Design review of an antibody Fv against a plasmid stabilization system protein

The target is a bacterial plasmid stabilization system protein, or possibly one domain of it. Its sequence is: MKVVFRPEAEQELLEAQNWYEACAVGLGFEFARAVDAAISKMQRMPLAFPRIEGEFRHILTRKFPYSIIYHASSTEIIVVSVFHHRRKPKVWLQHTKG

The starting binder is an antibody Fv with a heavy chain (HC) and a light chain (LC): VH: QVQLVQSGAEVKKPGSSVKVSCKASGYTFAYYYMSWVRQAPGQGLEWMGRILPPEDKTNYAQKFQGRVTITADKSTSTAYMELSSLRSEDTAVYYCARPRLPFMSNRVLDYWGQGTTVTVSS VL: QSVLTQPPSASGTPGQRVTISCSGSSSNIGSNNVNWYQQLPGTAPKLLIYDDRRRPRGVPDRFSGSKSGTSASLAISGLQSEDEADYYCAAWDDSLNAWVFGGGIKLTVL

Co-folded model of the target and the binder:
Amino acid sequence: MKVVFRPEAEQELLEAQNWYEACAVGLGFEFARAVDAAISKMQRMPLAFPRIEGEFRHILTRKFPYSIIYHASSTEIIVVSVFHHRRKPKVWLQHTKG
Amino acid sequence: QVQLVQSGAEVKKPGSSVKVSCKASGYTFAYYYMSWVRQAPGQGLEWMGRILPPEDKTNYAQKFQGRVTITADKSTSTAYMELSSLRSEDTAVYYCARPRLPFMSNRVLDYWGQGTTVTVSS
Amino acid sequence: QSVLTQPPSASGTPGQRVTISCSGSSSNIGSNNVNWYQQLPGTAPKLLIYDDRRRPRGVPDRFSGSKSGTSASLAISGLQSEDEADYYCAAWDDSLNAWVFGGGIKLTVL
Repeated sequence: MKVVFRPEAEQELLEAQNWYEACAVGLGFEFARAVDAAISKMQRMPLAFPRIEGEFRHILTRKFPYSIIYHASSTEIIVVSVFHHRRKPKVWLQHTKG
Repeated sequence: QVQLVQSGAEVKKPGSSVKVSCKASGYTFAYYYMSWVRQAPGQGLEWMGRILPPEDKTNYAQKFQGRVTITADKSTSTAYMELSSLRSEDTAVYYCARPRLPFMSNRVLDYWGQGTTVTVSS
Repeated sequence: QSVLTQPPSASGTPGQRVTISCSGSSSNIGSNNVNWYQQLPGTAPKLLIYDDRRRPRGVPDRFSGSKSGTSASLAISGLQSEDEADYYCAAWDDSLNAWVFGGGIKLTVL
């Protein structure tokens, strides 16, 4: 099952990666690998991770305070947010309206 | 702004090698695959391979395995593609191309260099 | 021989709708997203559509993409003279572990 990103989720991924790289050289790369690993698990078992709101599910990244928020249809998985745990849920709910 | 600026046109003899450079700016070079794609005159696009700079991790199309070497220099944010044992059918425009997203395998190639014309003739 | 199959050419008149097809297999289009490139003469390819149907910023909404099974389509509505270009479909191929492209289609605006 293929994975697509909402534009807002793409932007959140890039912003987080840039932020971690500014904290320490190479840390942005480790963040991107953690996200990639989480997406790979999600692809193998798209319904295995907890619902957070309606049909939207989330998977935690290892080592980082970020979740991948997504929903699975019959044909694809849509990532709606790369979400920092300290942000309010309204931020990613707006991504679902586009 | 993301920019990929390639080295100038080259004329080569059969049996020689060519090394094309691609200097990147406007982003963190080390975090993205860099792909090389060529286009023979009047022909379509042909992916040659890619590198992930932090690990020097390369992946080559089977057609070019053994003739192509892709490298990267993080200190200058520059990728290189070297093609050896040149033949006339290697006459093409060679492009470097970067994916839209960092590190993630199989992400669409969104940013392209201006292209480098390589002519192989006797 | 291109891995993805496209018709070699298409034509239309200004204001018309044109649909450009692309055929692949289960190892590429059937399992992976389809992307579309526009190439004007003497220039590098420009990303036109990614992830089957999404437009990058700056691409007009008269360009749209769709996919069904192992086939994909690019539709151009309200055809304009500047749309005269070569158009390529692309996808990752899991069996080849490589990007694969269509042979390209030359769109002529009459």

The site spans a helical surface, including target E10, E21, F29, R33 and D36, a strand carrying V3 to F5, and loop residues K2, R6 and E76. Binder residues are always marked HC or LC and are numbered sequentially along each chain, while unmarked residues are the target's. All structures and outcomes here come from computation, not measurement. Each design is compared with its parent, the best design so far.

The first design combines HC R100K with LC R54E, and its predicted affinity sinks below the parent's. In the parent, HC R100 in CDR-H3 forms a salt bridge with target E10, and LC R54 in CDR-L2 hydrogen bonds to the F5 backbone while lying against the like-charged R6. The new charges look compatible with both neighbors, but the variant cannot be placed reliably, so the cause remains open.

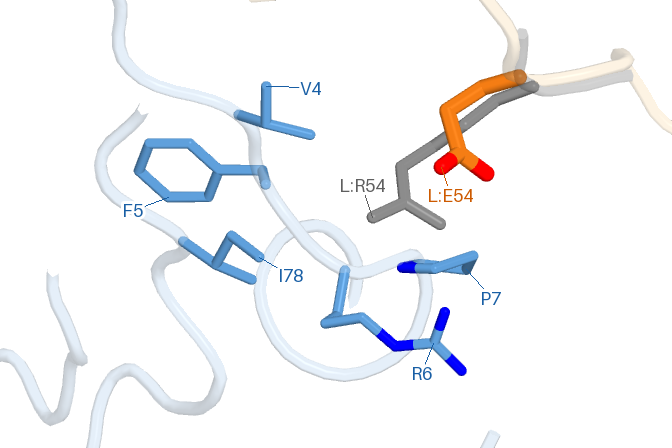
LC R54E is shown by target V4, F5, R6, P7 and I78, with the old side chain gray, the new one orange and target residues blue. Here and below, any dashes link polar atoms that lie close in one sampled model; the text counts only contacts that most of the models share.

For the LC N32Y variant, predicted affinity relative to the parent falls. The CDR-L1 asparagine only grazes target K2, and with tyrosine no dependable binding mode emerges. A large ring may be hard to accommodate at this edge of the interface.

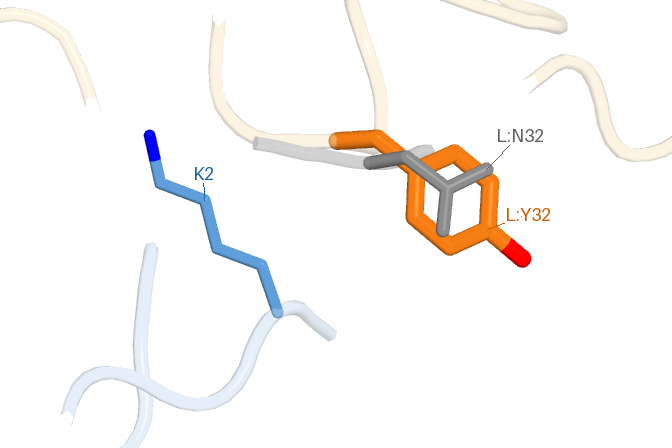
LC N32Y is shown beside target K2.

With HC Y31F, HC L52D and HC M104I together, modelled binding goes down. HC Y31 in CDR-H1 hydrogen bonds to target E21, HC M104 rests on F5 and I39, and HC L52 has no lasting contact. Phenylalanine lacks the hydroxyl for that hydrogen bond, a plausible cost, but the variant's placement is uncertain and any of the three mutations could contribute.

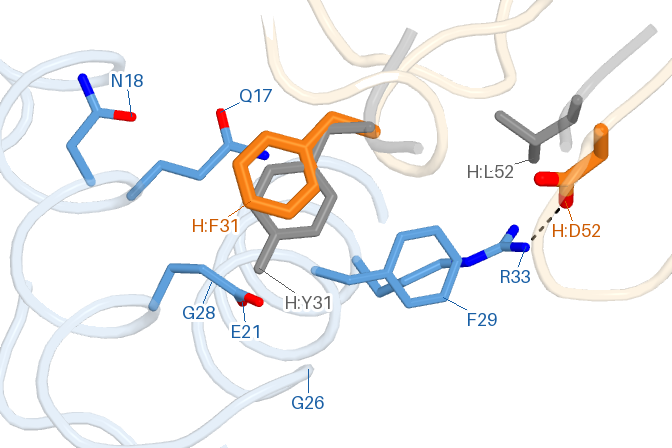
HC Y31F and HC L52D are shown with target residues including E21, F29 and R33.

Against the target, the HC L101T form is predicted to perform far worse than the parent. The CDR-H3 leucine lies against target E10, whereas the threonine variant finds no convincing fit. A shorter side chain that branches next to the backbone may fail to reach this surface or may alter the loop's shape.

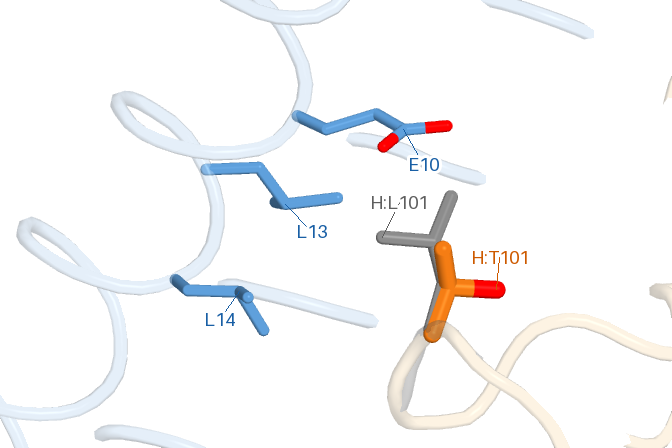
HC L101T is laid onto the parent's pose near target E10, L13 and L14.

The HC R107M and LC D52Q variant brings no predicted gain and no predicted loss, so the parent stays. HC M107 loses the arginine's packing against target F5. LC Q52 trades a salt bridge with K2 for simple packing, but also removes a negative charge near E76. Elsewhere, HC R100 adds packing on E10, and LC D51 no longer sits close to that acid. These costs and benefits may cancel.

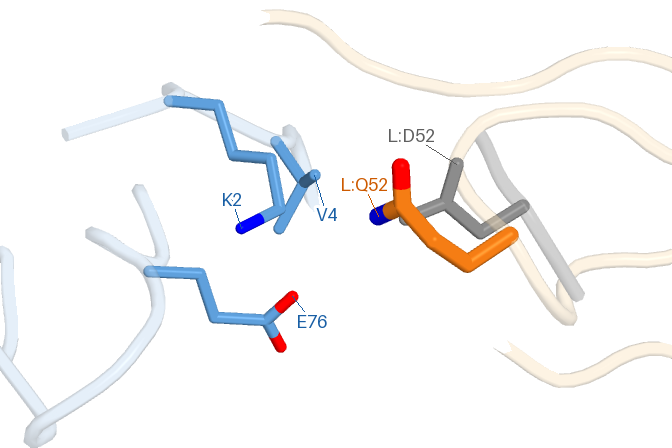
LC D52Q is shown with target K2, V4 and E76.

The variant with HC T28R, HC P54A and LC R54Q looks, in the models, like a far better binder and becomes the parent. HC R28 reaches target E21, which the threonine did not, placing a positive side chain by an acid. HC A54 keeps the proline's contact with F29. LC Q54 only brushes V4 through P7, giving up a backbone hydrogen bond but removing a positive charge beside R6. Meanwhile HC M104 gains contact with D36, and HC Y31 loses Q17 and G28. Better charge matching is a reasonable explanation, though no single mutation can take the credit.

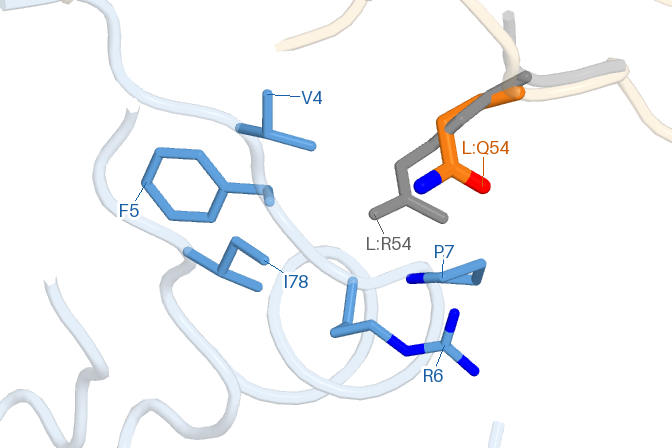
LC R54Q is shown with target V4, F5, R6, P7 and I78.

With HC Y31F, LC S31R and LC R53K, expected affinity sinks far below the parent's. HC F31 still packs around target E21 and F29 but cannot make the tyrosine's hydrogen bonds to E21 and the G26 backbone. LC K53 loses the arginine's salt bridge with E76 despite keeping its charge, and LC R31 skims K2 just as the serine does. The lost polar contacts probably account for the drop, in unknown proportions.

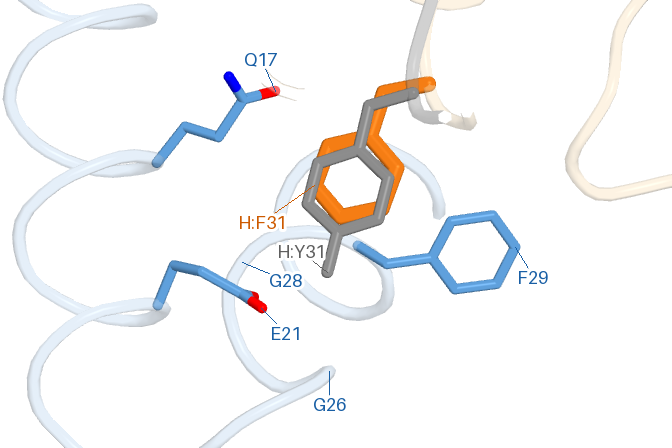
HC Y31F is shown among target Q17, E21, G26, G28 and F29.

For the HC R28I, HC M34I and HC M104G variant, computed affinity falls relative to the parent. HC I28 still touches target E21 but offers no complementary charge, and HC position 34 has no steady contact with either residue in place. HC G104 gives up the methionine's packing on F5 and scarcely reaches D36, while HC R107 exchanges a hydrogen bond to the V3 backbone for a salt bridge with D36. Lost packing and a looser CDR-H3 may both contribute.

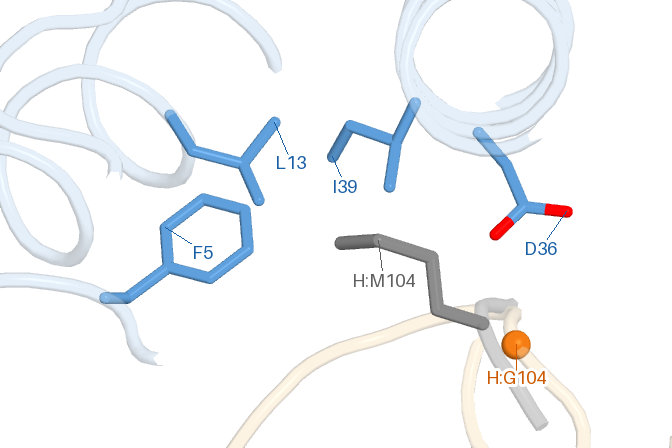
HC M104G is shown with target F5, L13, D36 and I39.

With HC R28T, HC A54P and LC G30D, predicted binding goes down sharply. The HC mutations restore the starting residues, so HC position 28 loses target E21 while HC position 54 stays on F29. LC position 30 makes no stable contact before or after. Since LC Q54 is retained, the result suggests that one or both HC positions matter to the earlier gain, although the added aspartate could act indirectly.

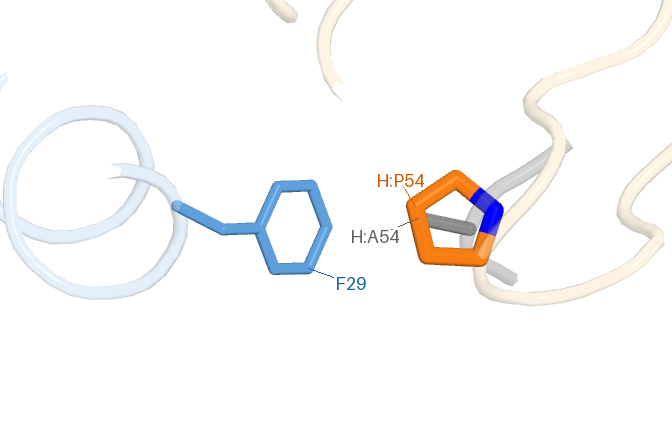
HC A54P is shown beside target F29.

The HC F103K form is predicted to perform better against the target than the parent, and it is carried forward. The CDR-H3 phenylalanine lies across target F29, A32, R33 and D36. Lysine keeps all of those contacts and adds a salt bridge with D36, while LC Y50 gains contact with E10. The lysine's hydrocarbon stem appears to stand in for the ring, leaving its charged tip to pair with an acid that phenylalanine could only touch.

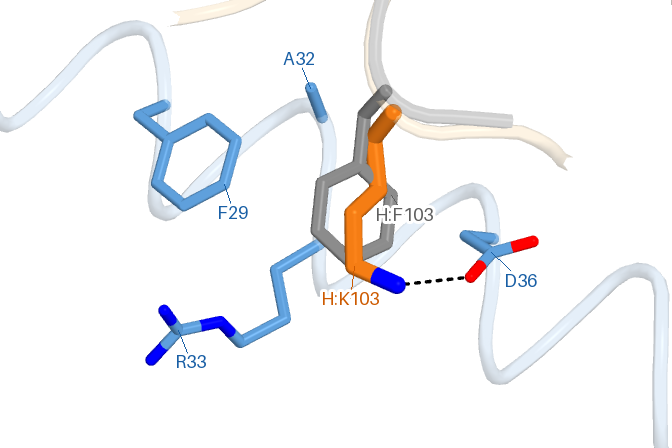
HC F103K is shown with target F29, A32, R33 and D36.

The HC R100Y variant is one to drop, with far weaker predicted binding. Tyrosine cannot replace the arginine's salt bridge with target E10, and the modelled complex no longer settles into a clear arrangement. As the only mutation, it suggests that bulk and hydrogen bonding capacity are poor substitutes for this charge pair.

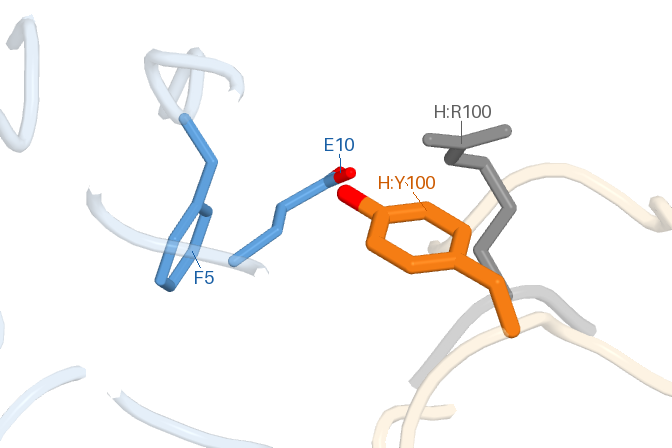
HC R100Y is laid onto the parent's pose near target F5 and E10.

The HC Y31F and LC R53K variant looks like a far worse binder than the parent in the predictions. The parent's residues hydrogen bond to target E21 and the G26 backbone and form a salt bridge with E76, while the variant has no trustworthy placement. The pair therefore does harm without LC S31R, conservative as both mutations seem, but their separate effects remain unknown.

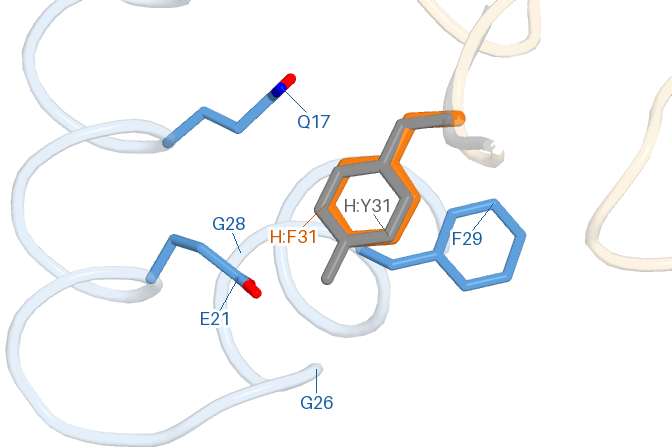
HC Y31F is shown with target Q17, E21, G26, G28 and F29.

With HC E55L and LC D52T, predicted affinity sinks far below the parent's. HC E55 in CDR-H2 rests on target F29 and forms a salt bridge with R33, while LC D52 sits near the like-charged E76. The variant's contacts cannot be assigned with confidence. Losing the R33 pairing may outweigh any relief of repulsion, though threonine may also suit CDR-L2 poorly.

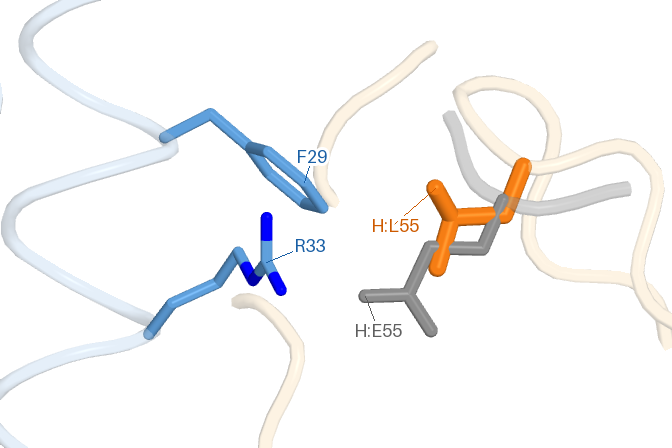
HC E55L is shown with target F29 and R33.

For the HC R100E variant, modelled affinity falls steeply relative to the parent. The salt bridge with target E10 disappears, and the Fv adopts a different pose in which HC E100 hydrogen bonds to Q43. Placing an acid opposite E10 probably disfavors the original arrangement.

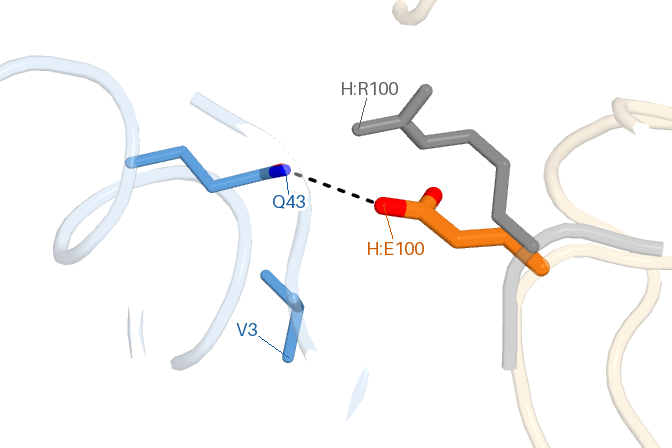
HC R100E is shown near target V3 and Q43, with the parent laid onto the variant's pose.

With HC K57D and HC L101F, computed binding goes down by a large margin. HC position 57 has no persistent target contact in either form. HC F101 keeps the leucine's contacts with target F5 and E10 and exchanges L14 for L13. That small shift does not explain the loss, which could reflect the rigid ring or an indirect effect of the charge reversal in CDR-H2.

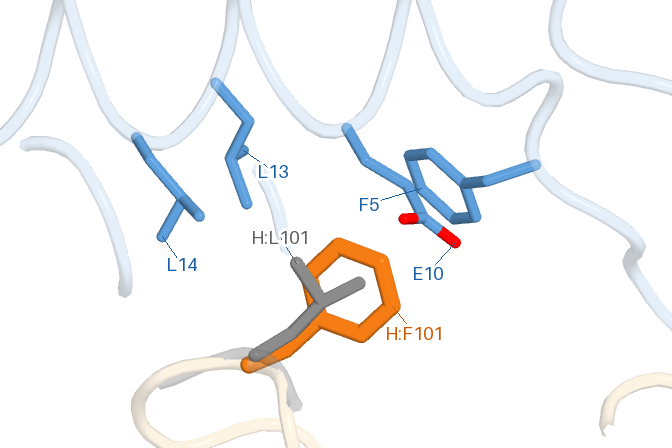
HC L101F is shown with target F5, E10, L13 and L14.

Against the target, the HC L101K and HC R107V form is expected to perform better than the parent, and both mutations are kept. HC K101 lies along target F5, E10 and L13 and joins HC R100 in pairing with E10. HC V107 gives up the arginine's contacts with the V3 backbone and F5. Elsewhere, HC P102 loses L14 and LC Y50 loses E10, while LC D51 is no longer close to that acid. The added salt bridge plausibly outweighs the lost contacts, although neither mutation is tested alone.

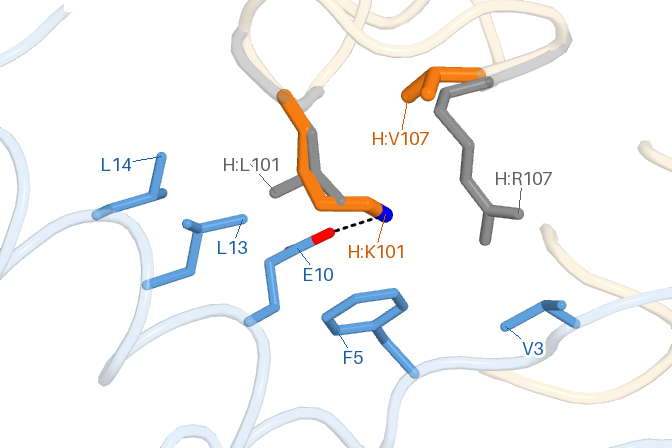
HC L101K and HC R107V are shown with target V3, F5, E10, L13 and L14.

This last design is the best overall, with a confidently modelled interface and far better predicted binding than the start. It carries HC T28R, HC P54A, HC L101K, HC F103K, HC R107V and LC R54Q: VH: QVQLVQSGAEVKKPGSSVKVSCKASGYRFAYYYMSWVRQAPGQGLEWMGRILPAEDKTNYAQKFQGRVTITADKSTSTAYMELSSLRSEDTAVYYCARPRKPKMSNVVLDYWGQGTTVTVSS VL: QSVLTQPPSASGTPGQRVTISCSGSSSNIGSNNVNWYQQLPGTAPKLLIYDDRQRPRGVPDRFSGSKSGTSASLAISGLQSEDEADYYCAAWDDSLNAWVFGGGIKLTVL

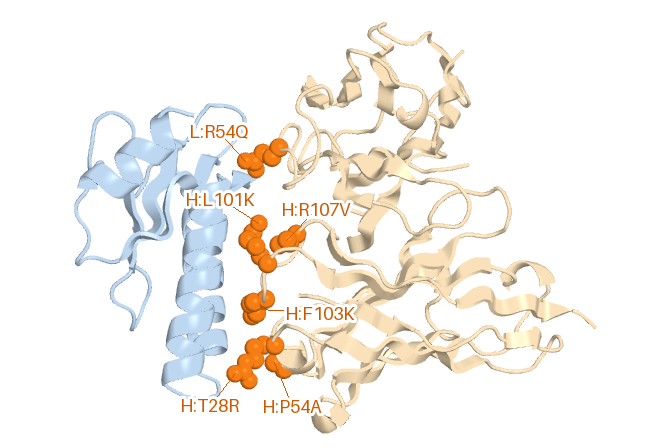
The final complex is shown with the target pale blue, the binder pale orange and the side chains that differ from the start as orange spheres.

The predictions favor long, positive side chains that pack along the target's helices and end at its acids: HC R100 and HC K101 at E10, HC K103 at D36, and HC R28 at E21. Single mutations support HC R100 and HC K103 most directly. Around them, the favored designs keep HC Y31 with its hydroxyl toward E21 and G26, a small HC A54 and an acidic HC E55 by F29, and HC M104 against F5. Along the strand and loops, they use neutral amides, LC N33 and LC Q54, for backbone hydrogen bonds, with LC D52 pairing with K2 and LC R53 with E76.

The predictions disfavor replacing HC R100, shortening HC position 101 to threonine, placing tyrosine at LC position 32, and combining HC Y31F with LC R53K. With less certainty, because other mutations accompany them, they also argue against glycine at HC position 104, a ring at HC position 101 and removing the acid at HC position 55.